Side-chain requirements for a nanobody against a Duganella DUF1493 protein

This site posed the problem of covering greasy side chains that lay among acidic ones, beside a loop with exposed backbone. A binder had to bury the nonpolar surface without stranding the neighboring polar groups. The target was a DUF1493 family protein from an unclassified Duganella, possibly a single domain of it. All structures were modeled, and every effect on binding is a prediction drawn from them rather than a measurement.

Target sequence: MKNYIWNELENFVRKEVGVFPAKILKRDTSLEDDLDVTGDDSDIFMEKFFGHFQVNVGDFDIDRYFSGEGGGLLGMLTKAILLKNAGKPNKIPLTLGMLEKAIVLKIWDTKQIESGI

Starting nanobody: QVQLVESGGGLVQAGGSLRLSCAASGNIGSLGNMGWYRQTPGSQRELVATIFVRGGKFAGNTNYVDSVKGRFTISGDNAKNTVYLQMSSLKPEDTAVYYCNLRQLTGPGLRPIDYWGQGTQVTVSS

Structure prediction before any mutation:
């Protein structure tokens, strides 16, 4: 059962991102840092993800996981201040394991998805 | 703009049933969810149940908070753009103001846009 969901997720990621065939995808693989999913590509990827796997969007906040391109200096500073004040790093990596959790849960629940990070 | 019109609340004895409805005036969007939150005084709104929205229609995928699983059922009527929450085996702890919510994830930058109903009181007496 769990390998079934992982295989569907891996196939989706390879298709949508265009992952080089030799690259090994793991649950700790990051969309932005490891797969270079940034800017408008991150918007498109997440929209297709929610639609394809029929995951309830829940409390998903794209700015929590992806660096904004052209978001301006003030926007970036504001986000850094909020994350620093919460004791969290500047950016939270969104990994394939987190996407797998969202599929299993059928909803993006930030607390449960980020559990164990 | 979308307006949400809620109905169906009221007073009921423990073990009883109620059916809430929420009609959307307009397009419910290409991607998102619609459903119900509830709130007691001094607390934040709590998710109760949602149904997935895709392509302007209710897609059938549903989610529930654990405390209502097996007792509450959410469903959608595409012809009326209306969701229903069938509440059964009601308990005093279900007493709250219930708010209909439509969340659309089709705004610029994939940012959610939330529409809220006016809220309807559900009171469960012991």
């Amino acid at each position: 059962m769990k390998n079934y969901i992982w295989n569907e997720l891996e196939n989706f990621v390879r298709k949508e991102v265009g992952v080089f065939p030799a690259k090994i995808l793991k649950r700790d693989t990051s969309l932005e840092d490891d797969l270079d999913v940034t800017g408008d590509d991150s918007d498109i990827f997440m929209e297709k993800f929610f639609g394809h796997f029929q995951v309830n969007v829940g409390d998903f906040d794209i700015d929590r996981y992806f660096s904004g391109e052209g978001g301006g200096l003030l926007g970036m500073l504001t986000k850094a201040i909020l994350l620093k004040n919460a004791g969290k790093p500047n950016k939270i990596p969104l990994t394939l394991g987190m996407l797998e959790k969202a599929i299993v849960l059928k909803i993006w629940d930030t607390k449960q998805i980020e559990s164990g990070i | 703009q979308v307006q949400l019109v809620e109905s169906g609340g009221g007073l009921v004895q423990a073990g009883g049933s109620l059916r809430l409805s929420c009609a959307a005036s307009g397009n419910i969007g290409s991607l998102g969810n619609m459903g119900w939150y509830r709130q007691t005084p001094g607390s934040q709104r709590e998710l109760v149940a949602t149904i997935f929205v895709r392509g302007g229609k209710f897609a059938g995928n549903t989610n529930y908070v654990d405390s209502v699983k097996g007792r509450f059922t959410i469903s959608g009527d595409n012809a009326k753009n209306t969701v229903y929450l069938q509440m059964s085996s009601l308990k005093p702890e279900d007493t709250a103001v219930y708010y209909c919510n439509l969340r659309q994830l089709t705004g610029p930058g994939l940012r959610p846009i939330d529409y809220w109903g006016q809220g309807t009181q559900v009171t469960v007496s012991s």

Residues were numbered sequentially along each chain, without an antibody numbering scheme. Each variant was compared with its parent, the best design up to that point, beginning with the starting nanobody.

Histidine in place of Phe52 (CDR2), with tyrosine in place of Leu105 (CDR3), was predicted to impair binding. In the parent, Phe52 lay against target Gln54, and Leu105 against target Phe50 and Val57. The variant could not be placed reliably. Both mutations added polarity to nonpolar side chains, a possible cost at either position.

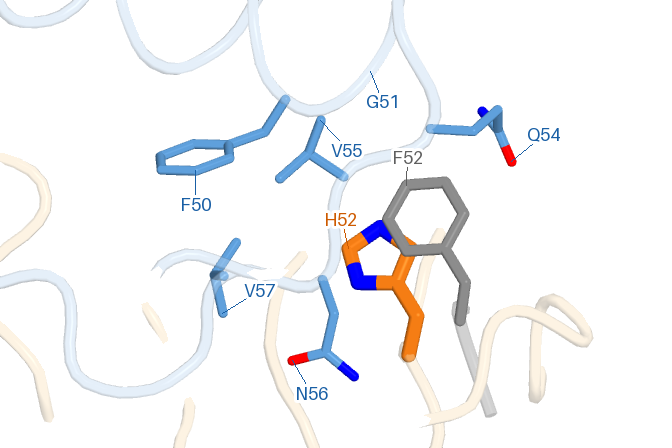
Histidine in place of Phe52 near target Phe50 and Gln54, with the old side chain gray, the new one orange and target residues blue. Here and below, any dashes link polar atoms that lie close in one sampled model; a bond that most other predictions lack is treated as absent in the text.

Asparagine in place of Gly55 (CDR2) and phenylalanine in place of Leu110 (CDR3) were together predicted to be harmful. Gly55 had no consistent contact, whereas Leu110 nestled among target Met46, Glu47 and Ile62. No dependable binding mode emerged. A rigid ring may have fitted that surface poorly, or CDR2 may have needed the flexibility of glycine.

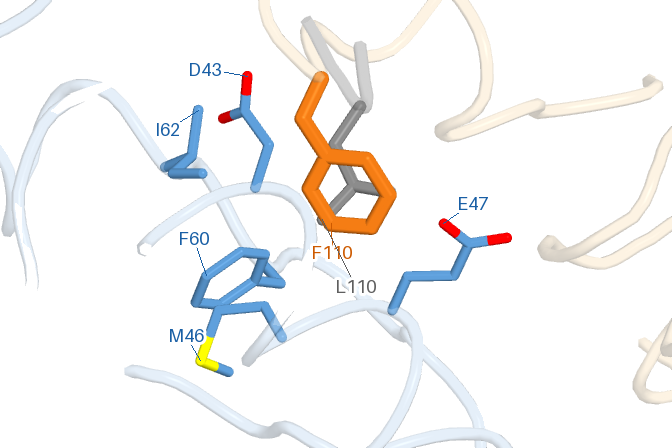
Phenylalanine in place of Leu110, with target Met46, Glu47 and Ile62.

With glycine in place of Arg103 and arginine in place of Leu105, both in CDR3, predicted binding was impaired. Arg103 had hydrogen-bonded to the backbone of target Gly58, which a glycine has no side chain to reach. The new arginine brought charge to the position facing target Phe50 and Val57. Either change could explain why the variant's placement became uncertain.

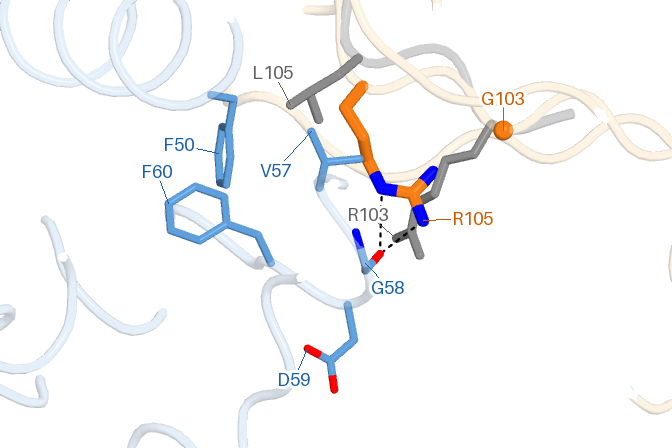
Arginine in place of Leu105 and glycine in place of Arg103, with target Phe50, Val57 and Gly58.

A CDR1 variant with valine in place of Gly32 and tyrosine in place of Asn33 was predicted to be harmful. Gly32 had only grazed target Val57, while Asn33 hydrogen-bonded to target Asn56. The model found no convincing arrangement for the variant, perhaps because the added bulk crowded the target loop.

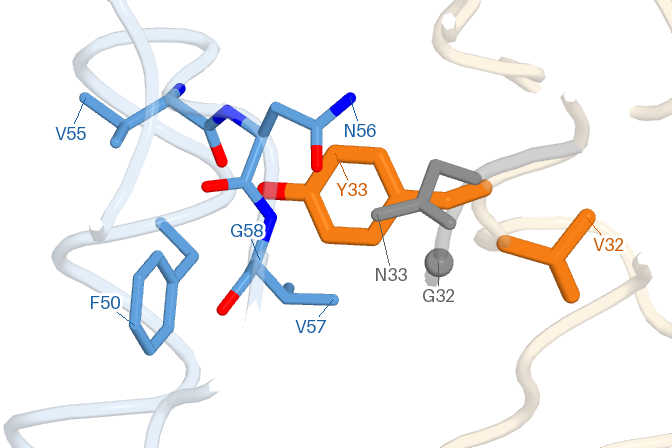
Tyrosine in place of Asn33 and valine in place of Gly32, laid onto the parent's pose near target Asn56 and Val57.

Proline in place of Ala59 (CDR2), combined with valine in place of Leu105, was predicted to impair binding. Ala59 had made only glancing contact with target Gln54, and the new complex was poorly defined. Valine kept the nonpolar character of leucine but may have been too short for target Phe50 and Val57. Proline could equally have distorted CDR2.

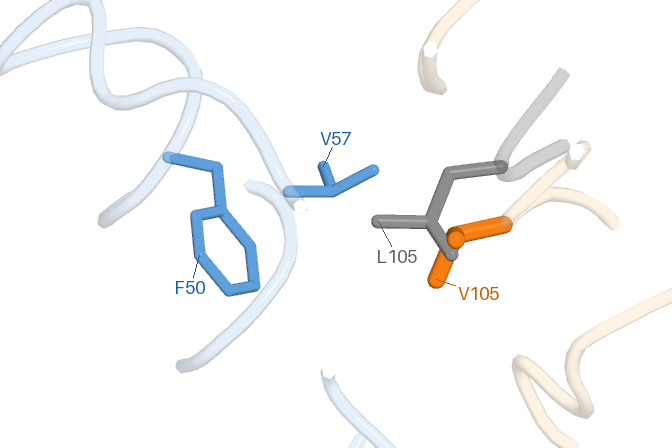
Valine in place of Leu105, with target Phe50 and Val57.

The prediction for tryptophan in place of Phe52 and tyrosine in place of Arg111 (CDR3) was impaired binding. The first mutation enlarged the ring beside target Gln54, and the second removed the charge that formed a salt bridge with target Asp63. Without a trustworthy model of the complex, crowding and lost charge pairing could not be told apart.

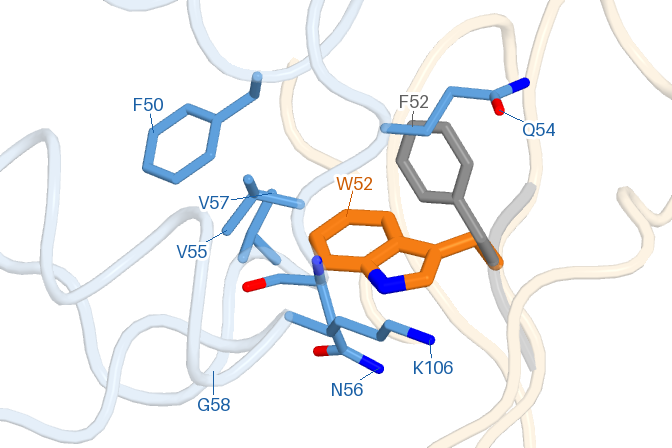
Tryptophan in place of Phe52, laid onto the parent's pose near target Phe50, Gln54 and Asn56.

Histidine in place of Phe52, this time with asparagine in place of Leu110, was predicted to be harmful. How the variant bound remained unresolved. Asparagine is close to leucine in size, but its amide seemed a poor partner for target Met46 and Ile62. The histidine beside target Gln54 may also have contributed.

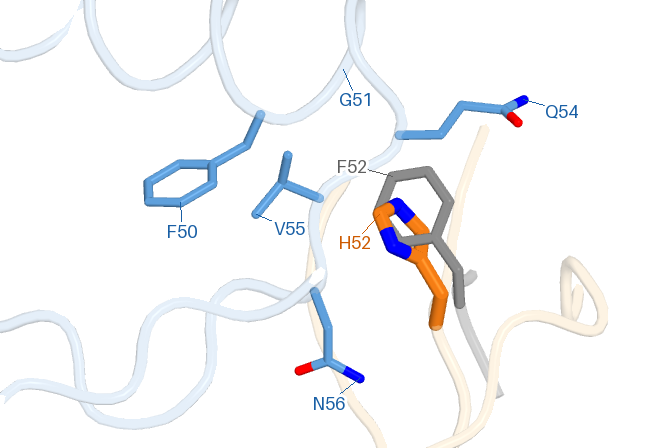
Histidine in place of Phe52, with target Phe50, Gln54 and Asn56.

Glutamine in place of Phe52 and alanine in place of Leu110 were jointly predicted to impair binding. They removed the ring next to target Gln54 and most of the side chain covering target Met46, Glu47 and Ile62. The loss of nonpolar surface plausibly explained why no clear binding mode remained.

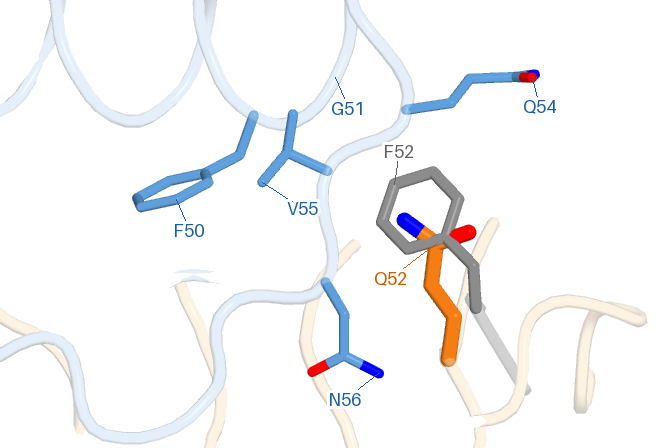
Glutamine in place of Phe52, with target Phe50, Gln54 and Val55.

In CDR2, tyrosine in place of Phe52 with serine in place of Arg54 was predicted to be harmful. Arg54 had rested on target Gly51 and hydrogen-bonded to its backbone. The variant's position on the target was uncertain. Serine may have been too small to cover that spot, although this variant did not separate its effect from the tyrosine's.

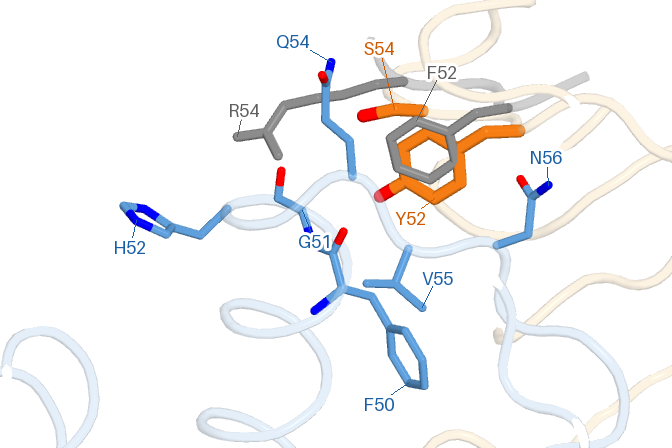
Tyrosine in place of Phe52 and serine in place of Arg54, with target Phe50, Gly51 and Gln54.

Proline in place of Gly107 and phenylalanine in place of Gly109, both in CDR3, were predicted to improve binding. Position 107 made no lasting contact before or after. Gly109 had only brushed target Asp43 and Ile62, whereas Phe109 lay against Asp43 and Glu69 and hydrogen-bonded to Asp43 through its own backbone. Replacing flexible glycines may have steadied the loop in a suitable shape. This variant became the parent.

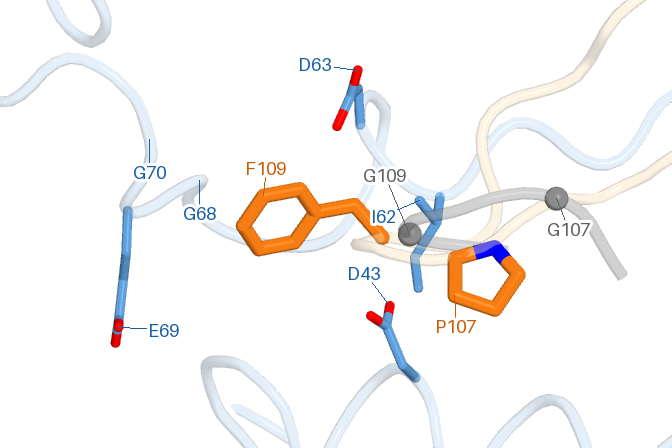
Phenylalanine in place of Gly109 and proline in place of Gly107, with target Asp43, Ile62 and Glu69.

On its own, tyrosine in place of Phe52 was predicted to be harmless, with no clear gain. In the new parent, Phe52 touched target Phe50, Gln54, Val55 and Asn56. Tyrosine kept these contacts and added a hydrogen bond to the Phe50 backbone, while binder Leu110 lost contact with target Glu47. This tolerance pointed to Ser54 as the likelier liability in the earlier pair, though the parents differed. Phe52 was retained.

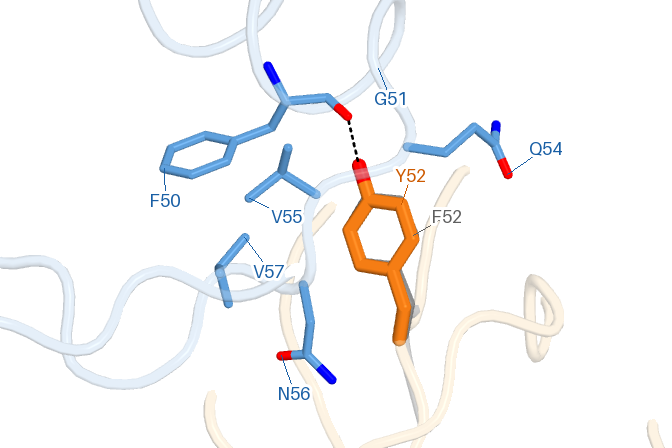
Tyrosine in place of Phe52, with target Phe50, Gln54, Val55 and Asn56.

Valine in place of Leu31 (CDR1) was predicted to impair binding severely. Leu31 had spanned target Glu47, Phe50 and Val57, and without it the complex could no longer be modeled with confidence. Because both side chains are nonpolar, the result suggested that reach and shape mattered. Valine is one carbon shorter and branches closer to the backbone.

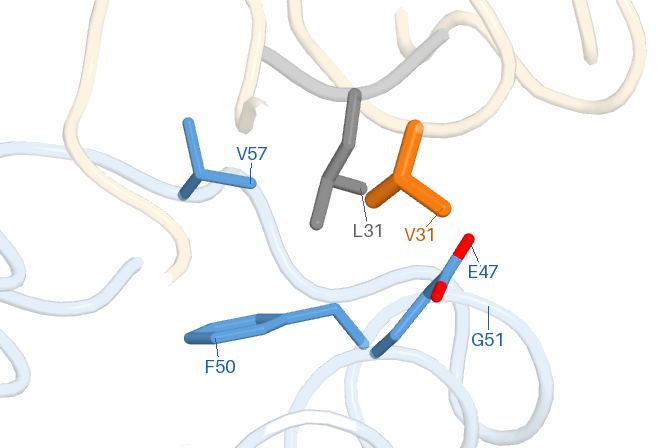
Valine in place of Leu31, with target Glu47, Phe50 and Val57.

Glycine in place of Phe109, with alanine in place of Pro112 (CDR3), was predicted to leave binding about the same. The ring's contacts with target Asp43 and Glu69 disappeared, but the backbone hydrogen bond to Asp43 survived. Position 112 lost its faint contact with target Phe60 and Asp61, and binder Asn33 gained contact with target Asn56. The ring thus appeared dispensable here, hinting that Pro107 or loop shape underlay the earlier gain. The parent was kept.

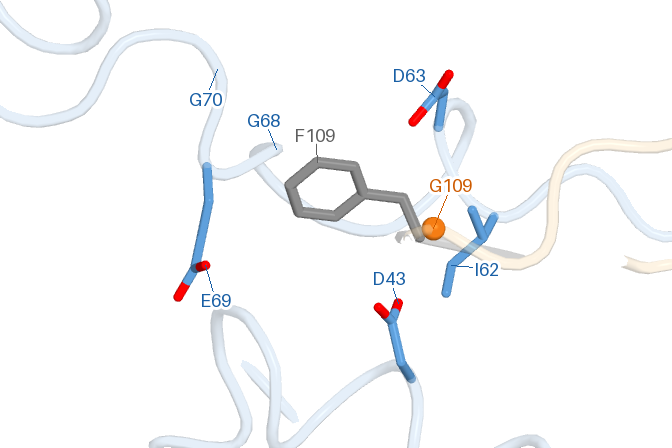
Glycine in place of Phe109, with target Asp43 and Glu69.

Tyrosine in place of Arg54 was predicted to improve binding greatly. Both side chains lay against target Gly51 in this background, so the contacts alone did not explain the gain. Glycine leaves a bare patch on a helix, and a flat ring may have covered it better than a flexible arginine or the small serine tried earlier. Tyr54 was carried into the new parent.

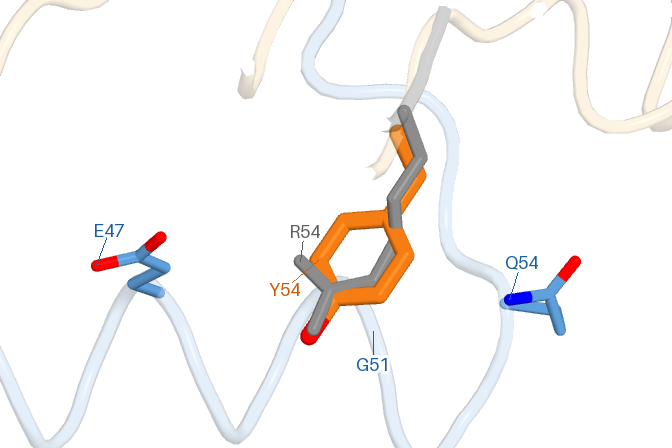
Tyrosine in place of Arg54, with target Glu47, Gly51 and Gln54.

Valine in place of Asn33 together with leucine in place of Arg103 was predicted to be very harmful. Asn33 had hydrogen-bonded to target Asn56 and the Gly58 backbone while touching Val57. Arg103 had also bonded to the Gly58 backbone and lay against Asp59. No credible complex was obtained, probably because neither replacement could offer a side-chain hydrogen bond to this loop.

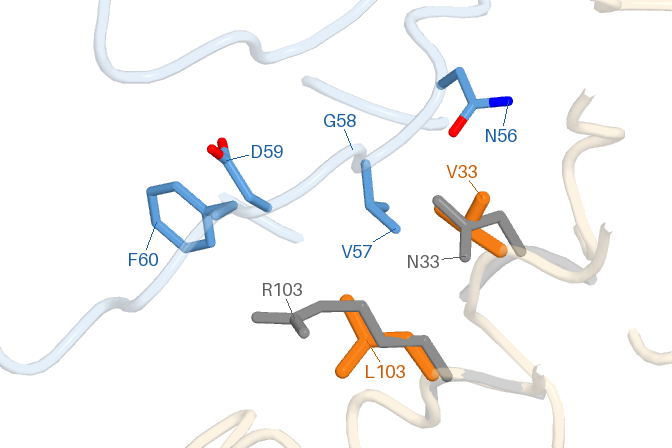
Valine in place of Asn33 and leucine in place of Arg103, laid onto the parent's pose near target Asn56, Gly58 and Asp59.

Asparagine in place of Arg103, as a single mutation, was predicted to impair binding. It only skimmed target Val57 and Gly58, losing the backbone hydrogen bond and the contact with Asp59. Polarity alone therefore seemed insufficient. Like glycine and leucine, asparagine lacked the length and positive charge of arginine.

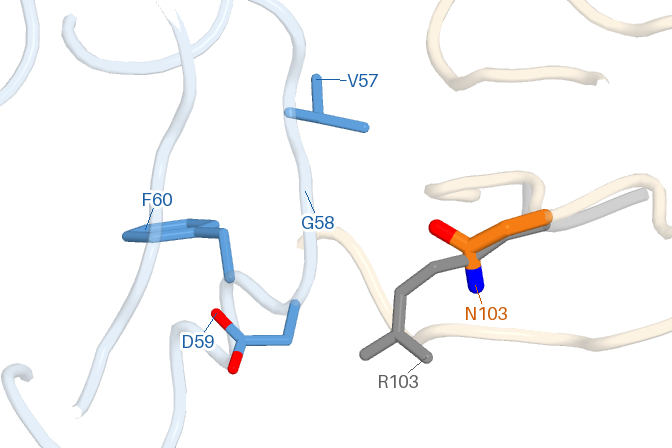
Asparagine in place of Arg103, with target Val57, Gly58 and Asp59.

Isoleucine in place of Val53 (CDR2) and threonine in place of Ile113 (CDR3) were predicted to be helpful. Neither position held a consistent target contact before or after, but the backbone of binder Leu110 gained a hydrogen bond to target Asp43. The effect was presumably indirect, through loop positioning, and could not be assigned to either mutation. Both were carried forward.

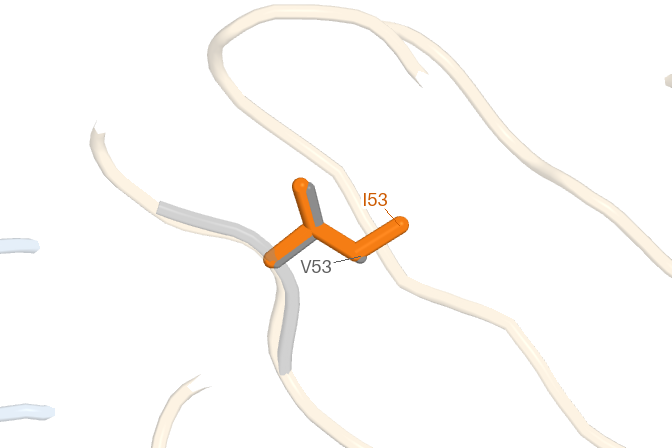
Isoleucine in place of Val53, with no target residue close enough to be drawn.

That variant was the best design overall, carrying Ile53, Tyr54, Pro107, Phe109 and Thr113. Its interface was modeled with confidence, and it was predicted to bind far better than the starting nanobody.

Final nanobody: QVQLVESGGGLVQAGGSLRLSCAASGNIGSLGNMGWYRQTPGSQRELVATIFIYGGKFAGNTNYVDSVKGRFTISGDNAKNTVYLQMSSLKPEDTAVYYCNLRQLTPPFLRPTDYWGQGTQVTVSS

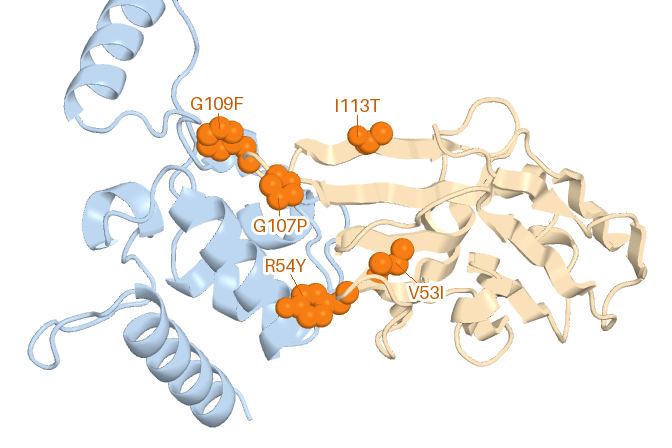
The final complex, with the target pale blue, the binder pale orange and side chains that differ from the start as orange spheres.

Overall, the predictions favored nonpolar cover for target Phe50 and Val57, with leucine at binder position 31 and phenylalanine or tyrosine at 52, and a tyrosine at 54 over target Gly51. The target loop from Asn56 to Phe60 was best served by hydrogen-bond donors, namely Asn33 and the long, charged Arg103. Target Asp43 was engaged by the CDR3 backbone at 109 and 110, in a loop containing Pro107, while framework Asn61 and Asn63 met target Gln54, Lys106 and Ile107. The leucines at 105 and 110, against target Val57 and Ile62 respectively, appeared worth keeping, although they were only changed in paired mutations. The predictions argued most clearly against shortening Leu31 or Arg103, and against making positions 33 and 103 both nonpolar.